# Nanobody replacements against a bacterial plasmid maintenance system killer protein

The target, plasmid maintenance system killer (possibly one domain of it): MIENFKDRRLKRLYERADRSKIQADLVDKVERILARLEQALVIEDMDLPGYRLHSLKGDLKGFWSVSISGNWRVIFRFENGKARDVEMIDYH

The starting nanobody (VHH): QVQLVESGGGLVQPGGSLRLSCAASGFLLLVFTIYWVRQPPGKGLEWVSGIFVFTGETIYADSVEGRFTIIRDNDKKMVYLQMTSLKTEDTAVYYCAKGRRLGPNAELSYEGQGTQVTVSS

Computed backbone of the complex, before any changes:
């Protein structure tokens, strides 16, 4: 289950179905990632082909990452079936 | 804001058919489950059918399985209940409800006024 968002664009999409703040070529994939993340019970539920699930290090230690497209990623904390601090980033 | 608006109810004879509509707005429909729930005259709420909009996975109450079909259309932000072989015991106010899990004990939220279905000779 998603508990909260760090990213206002994702919050507006989730809470209001407002797609207008996310690039048109990314938003369909973002919606599918959020749908999967909402239902995830364990982190391995996010380990799908093309998602490139992995844990982050350094300043983002404690976050997991899944791929949207190109350098774009959804990052989130995940514990006890809860996703927190969900954000999309352009990761170079 | 979250809105679920039911429509399509009416008066039908036993053996008839009817399609209910649930228009969803103000939330990301794809990530949730949608249920049809009904309240027969003088009785409490009873669940009818549910769908997880992302996968299309469905569940049905035993009393309606084989007669009712829950249908999603995420592009139009609609969920439907196609009812066939209607019986007098199907008479109720029908509501659509939002949940987070597919299952018989899902926690549901209700936002609409419901739509009346009356099955009578």
């Amino acid at each position: 289950m998603i508990e909260n968002f760090k990213d206002r664009r994702l919050k507006r999409l989730y809470e209001r179905a407002d797609r207008s703040k996310i690039q048109a070529d990314l938003v369909d994939k973002v919606e599918r990632i959020l749908a999967r993340l909402e239902q995830a019970l364990v982190i391995e539920d996010m380990d799908l082909p093309g998602y490139r699930l992995h844990s982050l290090k350094g300043d983002l230690k404690g976050f997991w990452s899944v791929s949207i497209s190109g350098n774009w990623r959804v990052i989130f904390r995940f514990e006890n079936g809860k996703a927190r601090d969900v954000e999309m980033i352009d990761y170079h | 804001q979250v809105q679920l608006v039911e429509s399509g109810g009416g008066l039908v004879q036993p053996g008839g058919s009817l399609r209910l509509s649930c228009a969803a707005s103000g939330f990301l429909l794809l990530v949730f489950t949608i249920y049809w729930v009904r309240q027969p005259p003088g009785k409490g709420l009873e669940w009818v059918s549910g769908i997880f909009v992302f996968t299309g996975e469905t569940i049905y109450a035993d009393s309606v399985e084989g007669r009712f079909t829950i249908i999603r259309d995420n592009d139009k932000k609609m969920v439907y209940l196609q009812m066939t072989s209607l019986k007098t015991e199907d008479t109720a106010v029908y509501y659509c409800a939002k949940g987070r899990r597919l299952g018989p004990n899902a926690e549901l939220s209700y936002e609409g006024q419901g739509t009346q279905v009356t099955v009578s000779s």

The site was a largely helical patch of the target, spanning Leu13 to Ala17 and Glu31 to Leu41. The binder's first loop laid Leu28, Leu30, Val31 and Phe32 across it, around target Tyr14 and Ala35. The second loop contributed Phe52 and Phe54. In the third, Arg100 formed a salt bridge with target Glu38, and Arg101 hydrogen-bonded to target Gln39.

Numbering is sequential along each chain and follows no antibody scheme, and every replacement was made in the binder. All structures and binding effects were predicted from modelled interfaces, not measured.

## p.Val53Pro

Proline replaced binder Val53, which had no steady contact with the target. The variant scored far below the starting design and could not be placed reliably. Proline restricts the backbone, so it may have distorted the loop carrying binder Phe52 and Phe54.

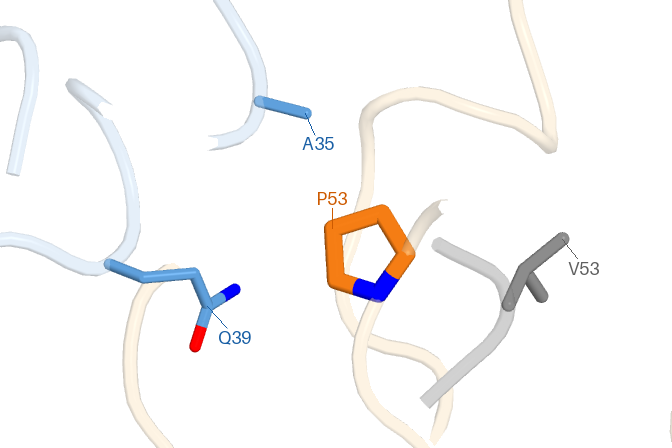
p.Val53Pro with target Ala35 and Gln39, showing the old side chain in gray, the new one in orange and target residues in blue. The close-ups each come from a single predicted structure, whose polar contacts are dashed; the text goes by what most predictions agree on, which may be fewer bonds.

## p.Leu28Arg

Binder Leu28, which rested against target Leu13, Tyr14 and Glu31, became arginine. Predicted affinity was much lower, and no dependable binding geometry emerged. A long, charged side chain probably suited this partly hydrophobic spot poorly.

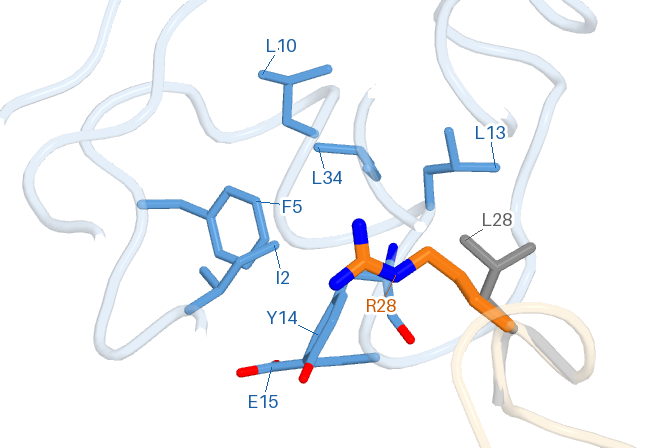
p.Leu28Arg laid onto the earlier design's pose, with target residues including Leu13, Tyr14 and Leu34.

## p.Val31His

Histidine took the place of binder Val31, which touched target Tyr14, Leu34, Ala35 and Glu38. This was expected to hurt badly. The new contacts were uncertain, but a larger, polar ring may have been too much for a position so close to the target helix.

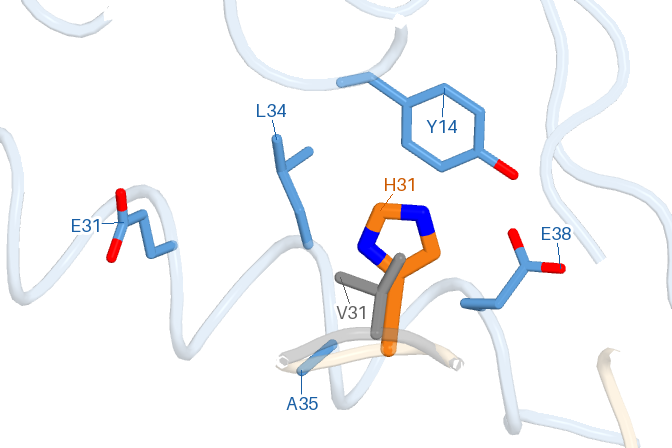
p.Val31His overlaid on the earlier pose, with target Tyr14, Leu34, Ala35 and Glu38.

## p.Leu30Trp

Binder Leu30, lying against target Glu31 and Ala35, was changed to tryptophan. The variant came out behind the starting design in the prediction, with its placement unresolved. The broad, rigid ring perhaps fitted the helix surface less well than leucine.

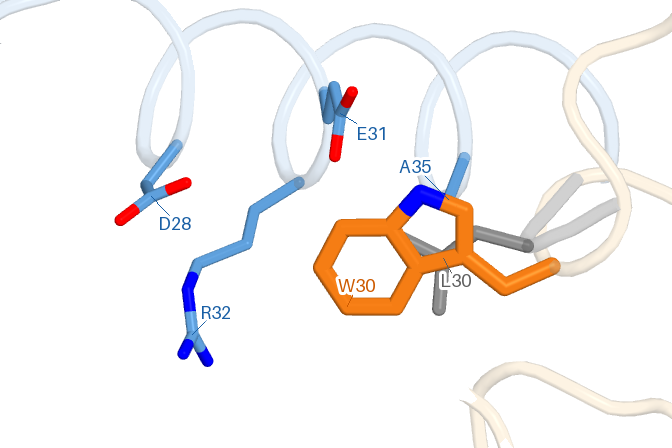
p.Leu30Trp with target Asp28, Glu31, Arg32 and Ala35.

## p.Phe27Leu and p.Leu28Ile

Binder Phe27, which grazed target Tyr14 through Ala17, became leucine, while binder Leu28, against target Leu13, Tyr14 and Glu31, became isoleucine. The pair scored far below the starting design and gave no trustworthy pose. Both positions stayed hydrophobic, suggesting that shape mattered, though neither replacement was tested alone.

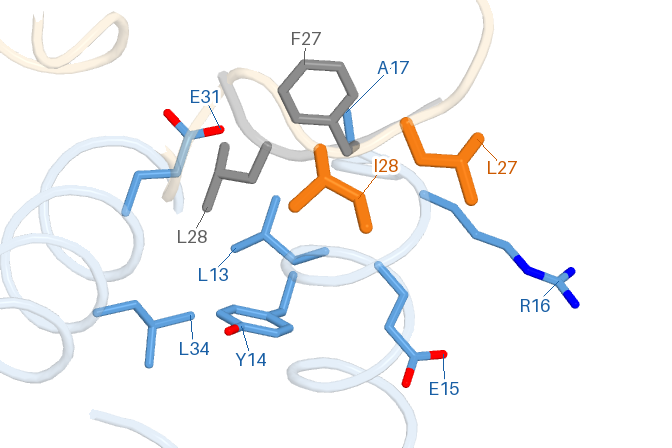
p.Phe27Leu and p.Leu28Ile with target Leu13 through Ala17, Glu31 and Leu34.

## p.Phe27Tyr and p.Leu28His

The same binder residues, both near target Tyr14, became tyrosine and histidine. This variant was expected to be a much weaker binder. Its interface could not be established; added polarity at either position might have been responsible.

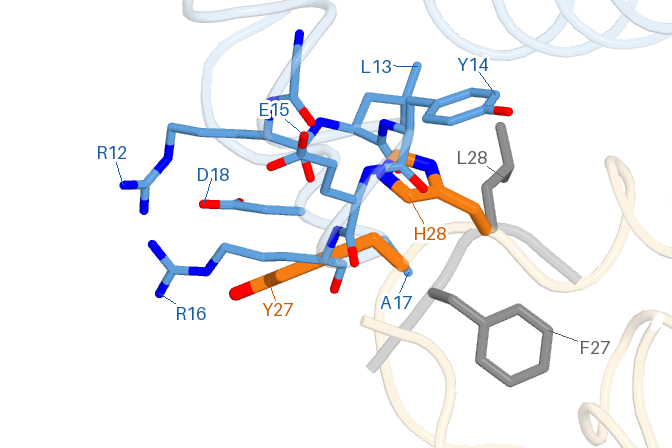
p.Phe27Tyr and p.Leu28His laid onto the earlier pose, with target Lys11 through Asp18.

## p.Leu28Trp

Tryptophan replaced binder Leu28 at its contact with target Leu13, Tyr14 and Glu31. Predicted affinity was far lower, and the binder's position was uncertain. The large ring probably could not settle into the space that leucine occupied.

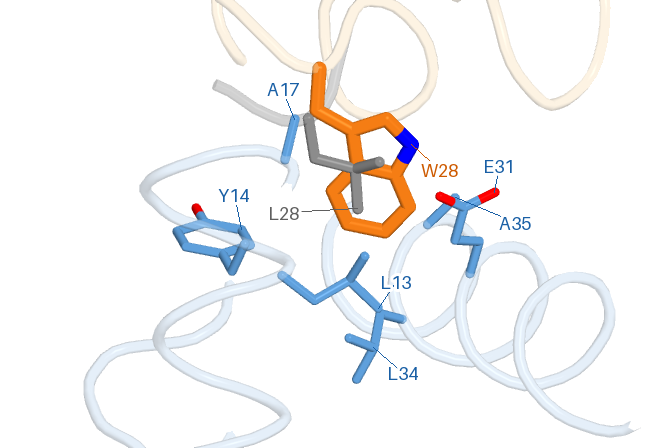
p.Leu28Trp with target residues including Leu13, Tyr14, Glu31 and Leu34.

## p.Gly26Leu

Binder Gly26, which only brushed target Glu15 and Arg16, became leucine. The replacement was expected to hurt, and it left no reliable contacts to inspect. Glycine permits backbone angles that other residues resist, and the loop may have needed that freedom.

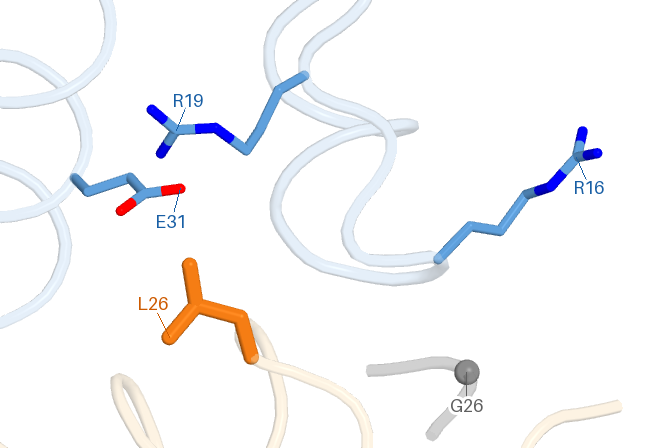
p.Gly26Leu overlaid on the earlier pose, with target Arg16, Arg19 and Glu31.

## p.Leu30Lys

Lysine replaced binder Leu30 beside target Glu31 and Ala35. The variant scored below the starting design and had no well-defined pose. Lysine can pair with glutamate, but this result and the tryptophan variant suggested that compact hydrophobic packing mattered more here.

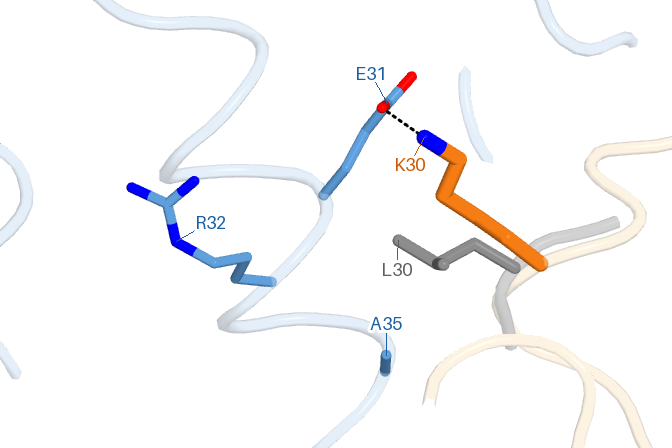
p.Leu30Lys with target Glu31, Arg32 and Ala35.

## p.Phe27Gln and p.Phe52His

Binder Phe27, skimming target Tyr14 through Ala17, became glutamine, and binder Phe52, resting on target Gln39, became histidine. The variant came out far behind in the prediction, without a dependable interface. Losing either hydrophobic ring could have disturbed packing, but the effects could not be separated.

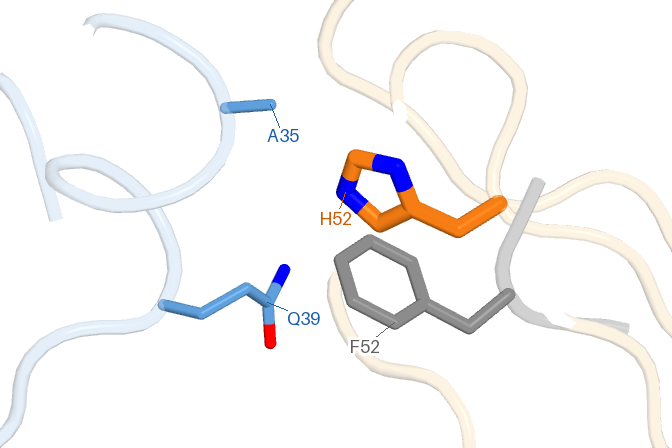
p.Phe52His with target Ala35 and Gln39.

## p.Val31Ala

Alanine replaced binder Val31 among target Tyr14, Leu34, Ala35 and Glu38. Predicted affinity was higher, making this the best design so far.

Binder Ala31 kept contact with target Ala35 and Glu38. Nearby, binder Leu28 exchanged target Leu13 for Leu34, and binder Leu30 reached target Arg32. Binder Arg100 lost its hydrogen bond to the backbone of target Ile2, and binder Arg101 lost contact with target Met1. Given the histidine result, a smaller side chain plausibly let the loop sit more comfortably against the helix. Later variants all carried Ala31.

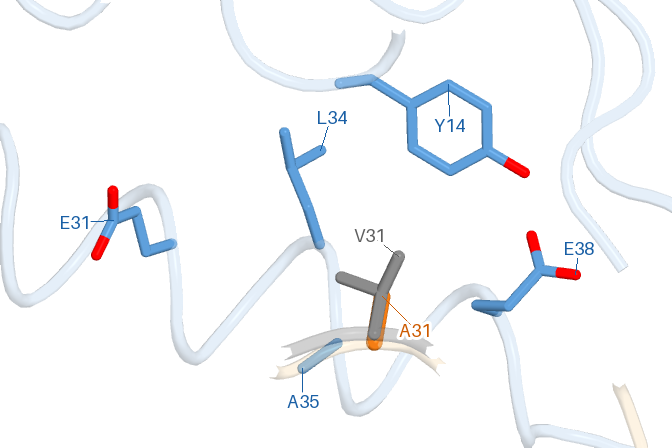
p.Val31Ala with target Tyr14, Glu31, Leu34, Ala35 and Glu38.

## p.Ile34Met and p.Phe54Gly

Binder Ile34, which had no lasting target contact, became methionine. Binder Phe54, then lying against target Arg32, Ala35 and Arg36, became glycine. The pair scored above the best design so far, and both replacements were kept.

Binder Met34 also made no steady contact, and Gly54 only grazed target Gln39. Binder Ala31 gained contact with target Tyr14, while binder Arg100 and Arg101 recovered their links to target Ile2 and Met1, respectively. Removing the ring or repacking the nanobody's interior may have let the loops adjust, but neither replacement could be credited alone.

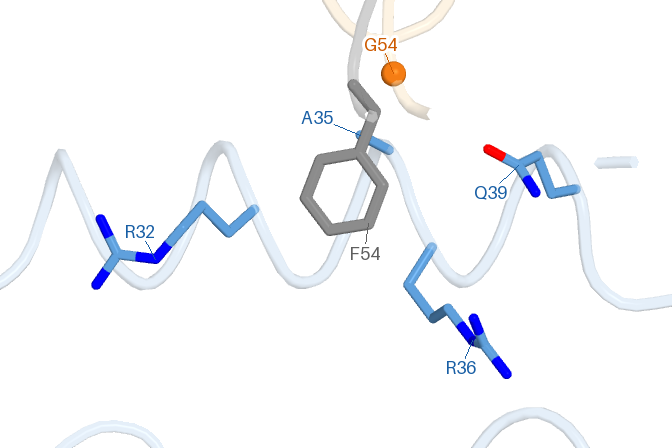
p.Phe54Gly with target Arg32, Ala35, Arg36 and Gln39.

## p.Gly26Arg and p.Arg101Asp

Arginine replaced binder Gly26, at the edge of target Glu15 through Ala17, and aspartate replaced binder Arg101, which touched target Met1. Predicted affinity was far lower than for the best design so far, and the pose was unresolved. Lost glycine flexibility, a new negative charge in the loop near target Glu38, or both could have contributed.

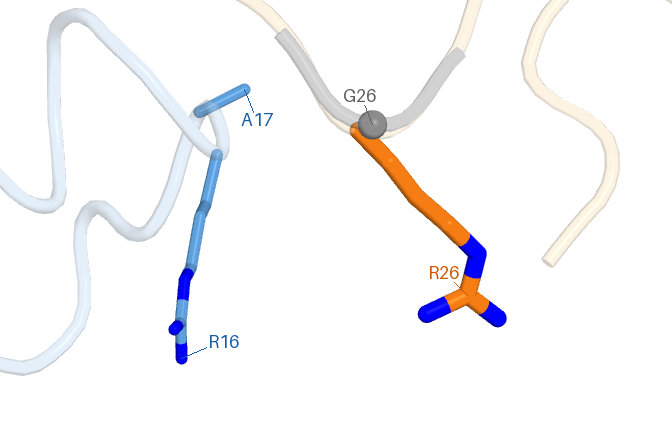
p.Gly26Arg with target Arg16 and Ala17.

## p.Leu28Trp and p.Phe32Met

Binder Leu28 now touched target Tyr14, Glu31 and Leu34, and its backbone hydrogen-bonded to that of Tyr14. It became tryptophan, while binder Phe32, also against target Tyr14, became methionine. The variant was expected to be a far weaker binder and could not be positioned confidently. Tryptophan alone had fared similarly in the starting design, so it may have been enough to explain the loss.

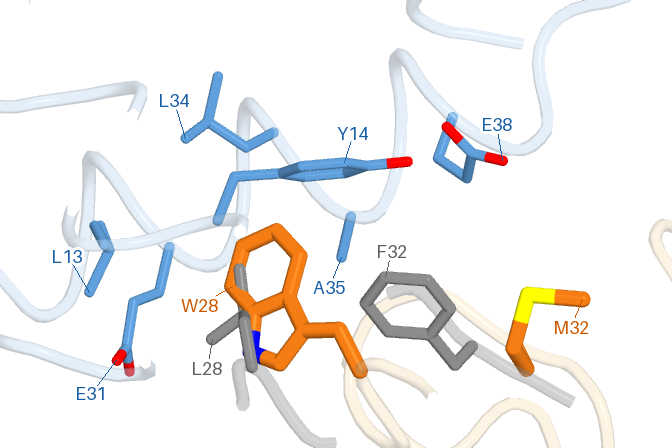
p.Leu28Trp and p.Phe32Met with target residues including Tyr14, Glu31, Leu34 and Glu38.

## p.Leu28Phe

Phenylalanine took over from binder Leu28 between target Tyr14, Glu31 and Leu34. It scored far below the best design so far, with no reliable picture of its contacts. Even a smaller aromatic ring seemed a poor substitute for leucine's branched shape.

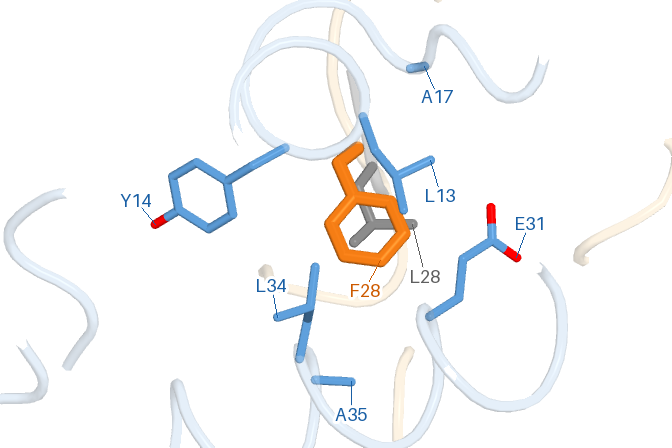
p.Leu28Phe with target residues including Leu13, Tyr14, Glu31 and Leu34.

## p.Leu28Glu

Binder Leu28, in the same surroundings, became glutamate. This was expected to hurt greatly, and the binding geometry was again uncertain. Burying a negative charge beside target Leu34 and Glu31 was probably unfavorable.

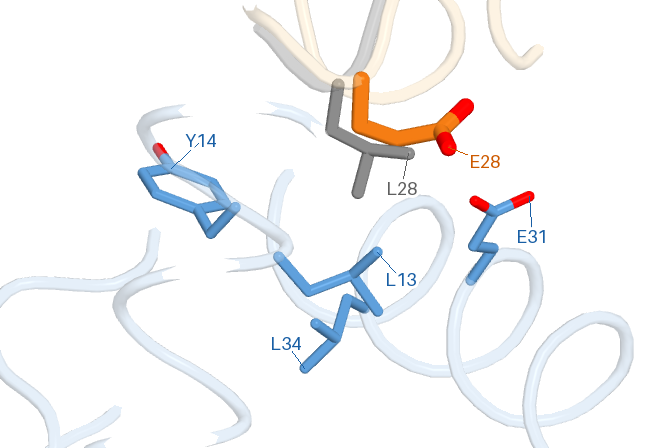
p.Leu28Glu laid onto the earlier pose, with target Leu13, Tyr14, Glu31 and Leu34.

## p.Phe32Tyr

Binder Phe32, which leaned on target Tyr14, became tyrosine. The variant came out behind the best design so far in the prediction. The new side chain kept that packing and added a hydrogen bond to the backbone of target Tyr14, so the contacts did not explain the loss. Removing water from the hydroxyl may have cost more than the bond returned.

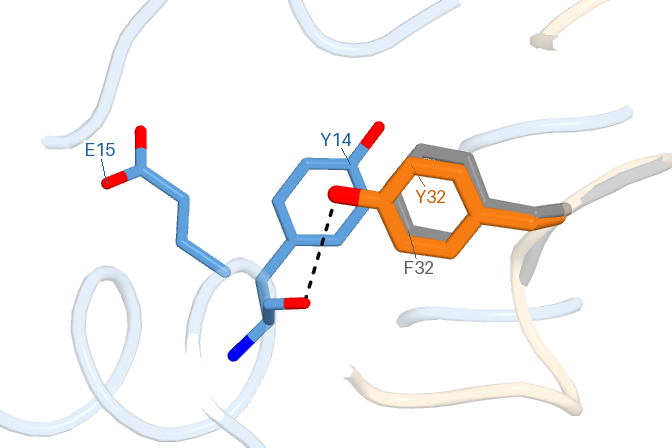
p.Phe32Tyr with target Tyr14 and Glu15.

## p.Thr33Pro

Proline replaced binder Thr33, which made no consistent target contact. The variant scored above the best design so far and was kept.

Binder Pro33 only brushed target Gln39, but binder Phe32 gained contact with target Glu38. The backbone of binder Arg100 hydrogen-bonded to target Gln39, and binder Arg101 bonded to that residue's backbone. In exchange, binder Leu28, Ala31 and Arg100 lost their links to target Leu34, Tyr14 and Ile2, respectively. Proline may have held the first loop in a shape that favored this arrangement.

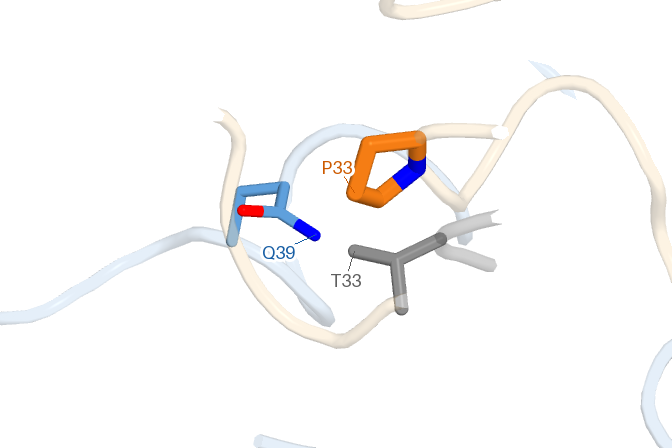
p.Thr33Pro with target Gln39.

## The final design: p.Val31Ala, p.Thr33Pro, p.Ile34Met and p.Phe54Gly

The best design overall: QVQLVESGGGLVQPGGSLRLSCAASGFLLLAFPMYWVRQPPGKGLEWVSGIFVGTGETIYADSVEGRFTIIRDNDKKMVYLQMTSLKTEDTAVYYCAKGRRLGPNAELSYEGQGTQVTVSS

With these four replacements, its predicted affinity was far higher than that of the starting nanobody. Confidence in the modelled interface was moderate.

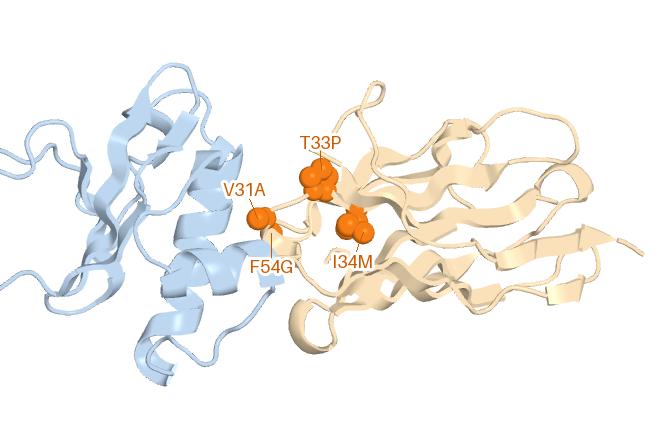
The final complex, with the target in pale blue, the binder in pale orange, and the changes p.Val31Ala, p.Thr33Pro, p.Ile34Met and p.Phe54Gly as orange spheres.

## What this target wants from a binder

The predictions favored a closely fitted, hydrophobic first loop. Leucine was strongly preferred at binder position 28, where it met target Tyr14 and Glu31 and shared a backbone hydrogen bond with Tyr14. Binder Leu30 covered target Glu31, Arg32 and Ala35, a small alanine at binder position 31 faced target Ala35 and Glu38, and binder Phe32 touched target Tyr14 and Glu38.

Target Gln39 was the polar center of the final model, with hydrogen bonds to binder Ala31, Arg100 and Arg101 and packing from binder Phe52. The predictions also favored binder Pro33 and the combination of Met34 and Gly54, which made little or no target contact and probably worked through loop shape.

The binder replacements to avoid, by these predictions, were charged or aromatic side chains at 28, tryptophan or lysine at 30, histidine at 31, tyrosine at 32, leucine at 26 and proline at 53. Position 27 changed only in pairs, so its own preference remained open. Overall, the predictions favored keeping the leucines and adjusting the loops around them over adding bulk or polarity to the contact face.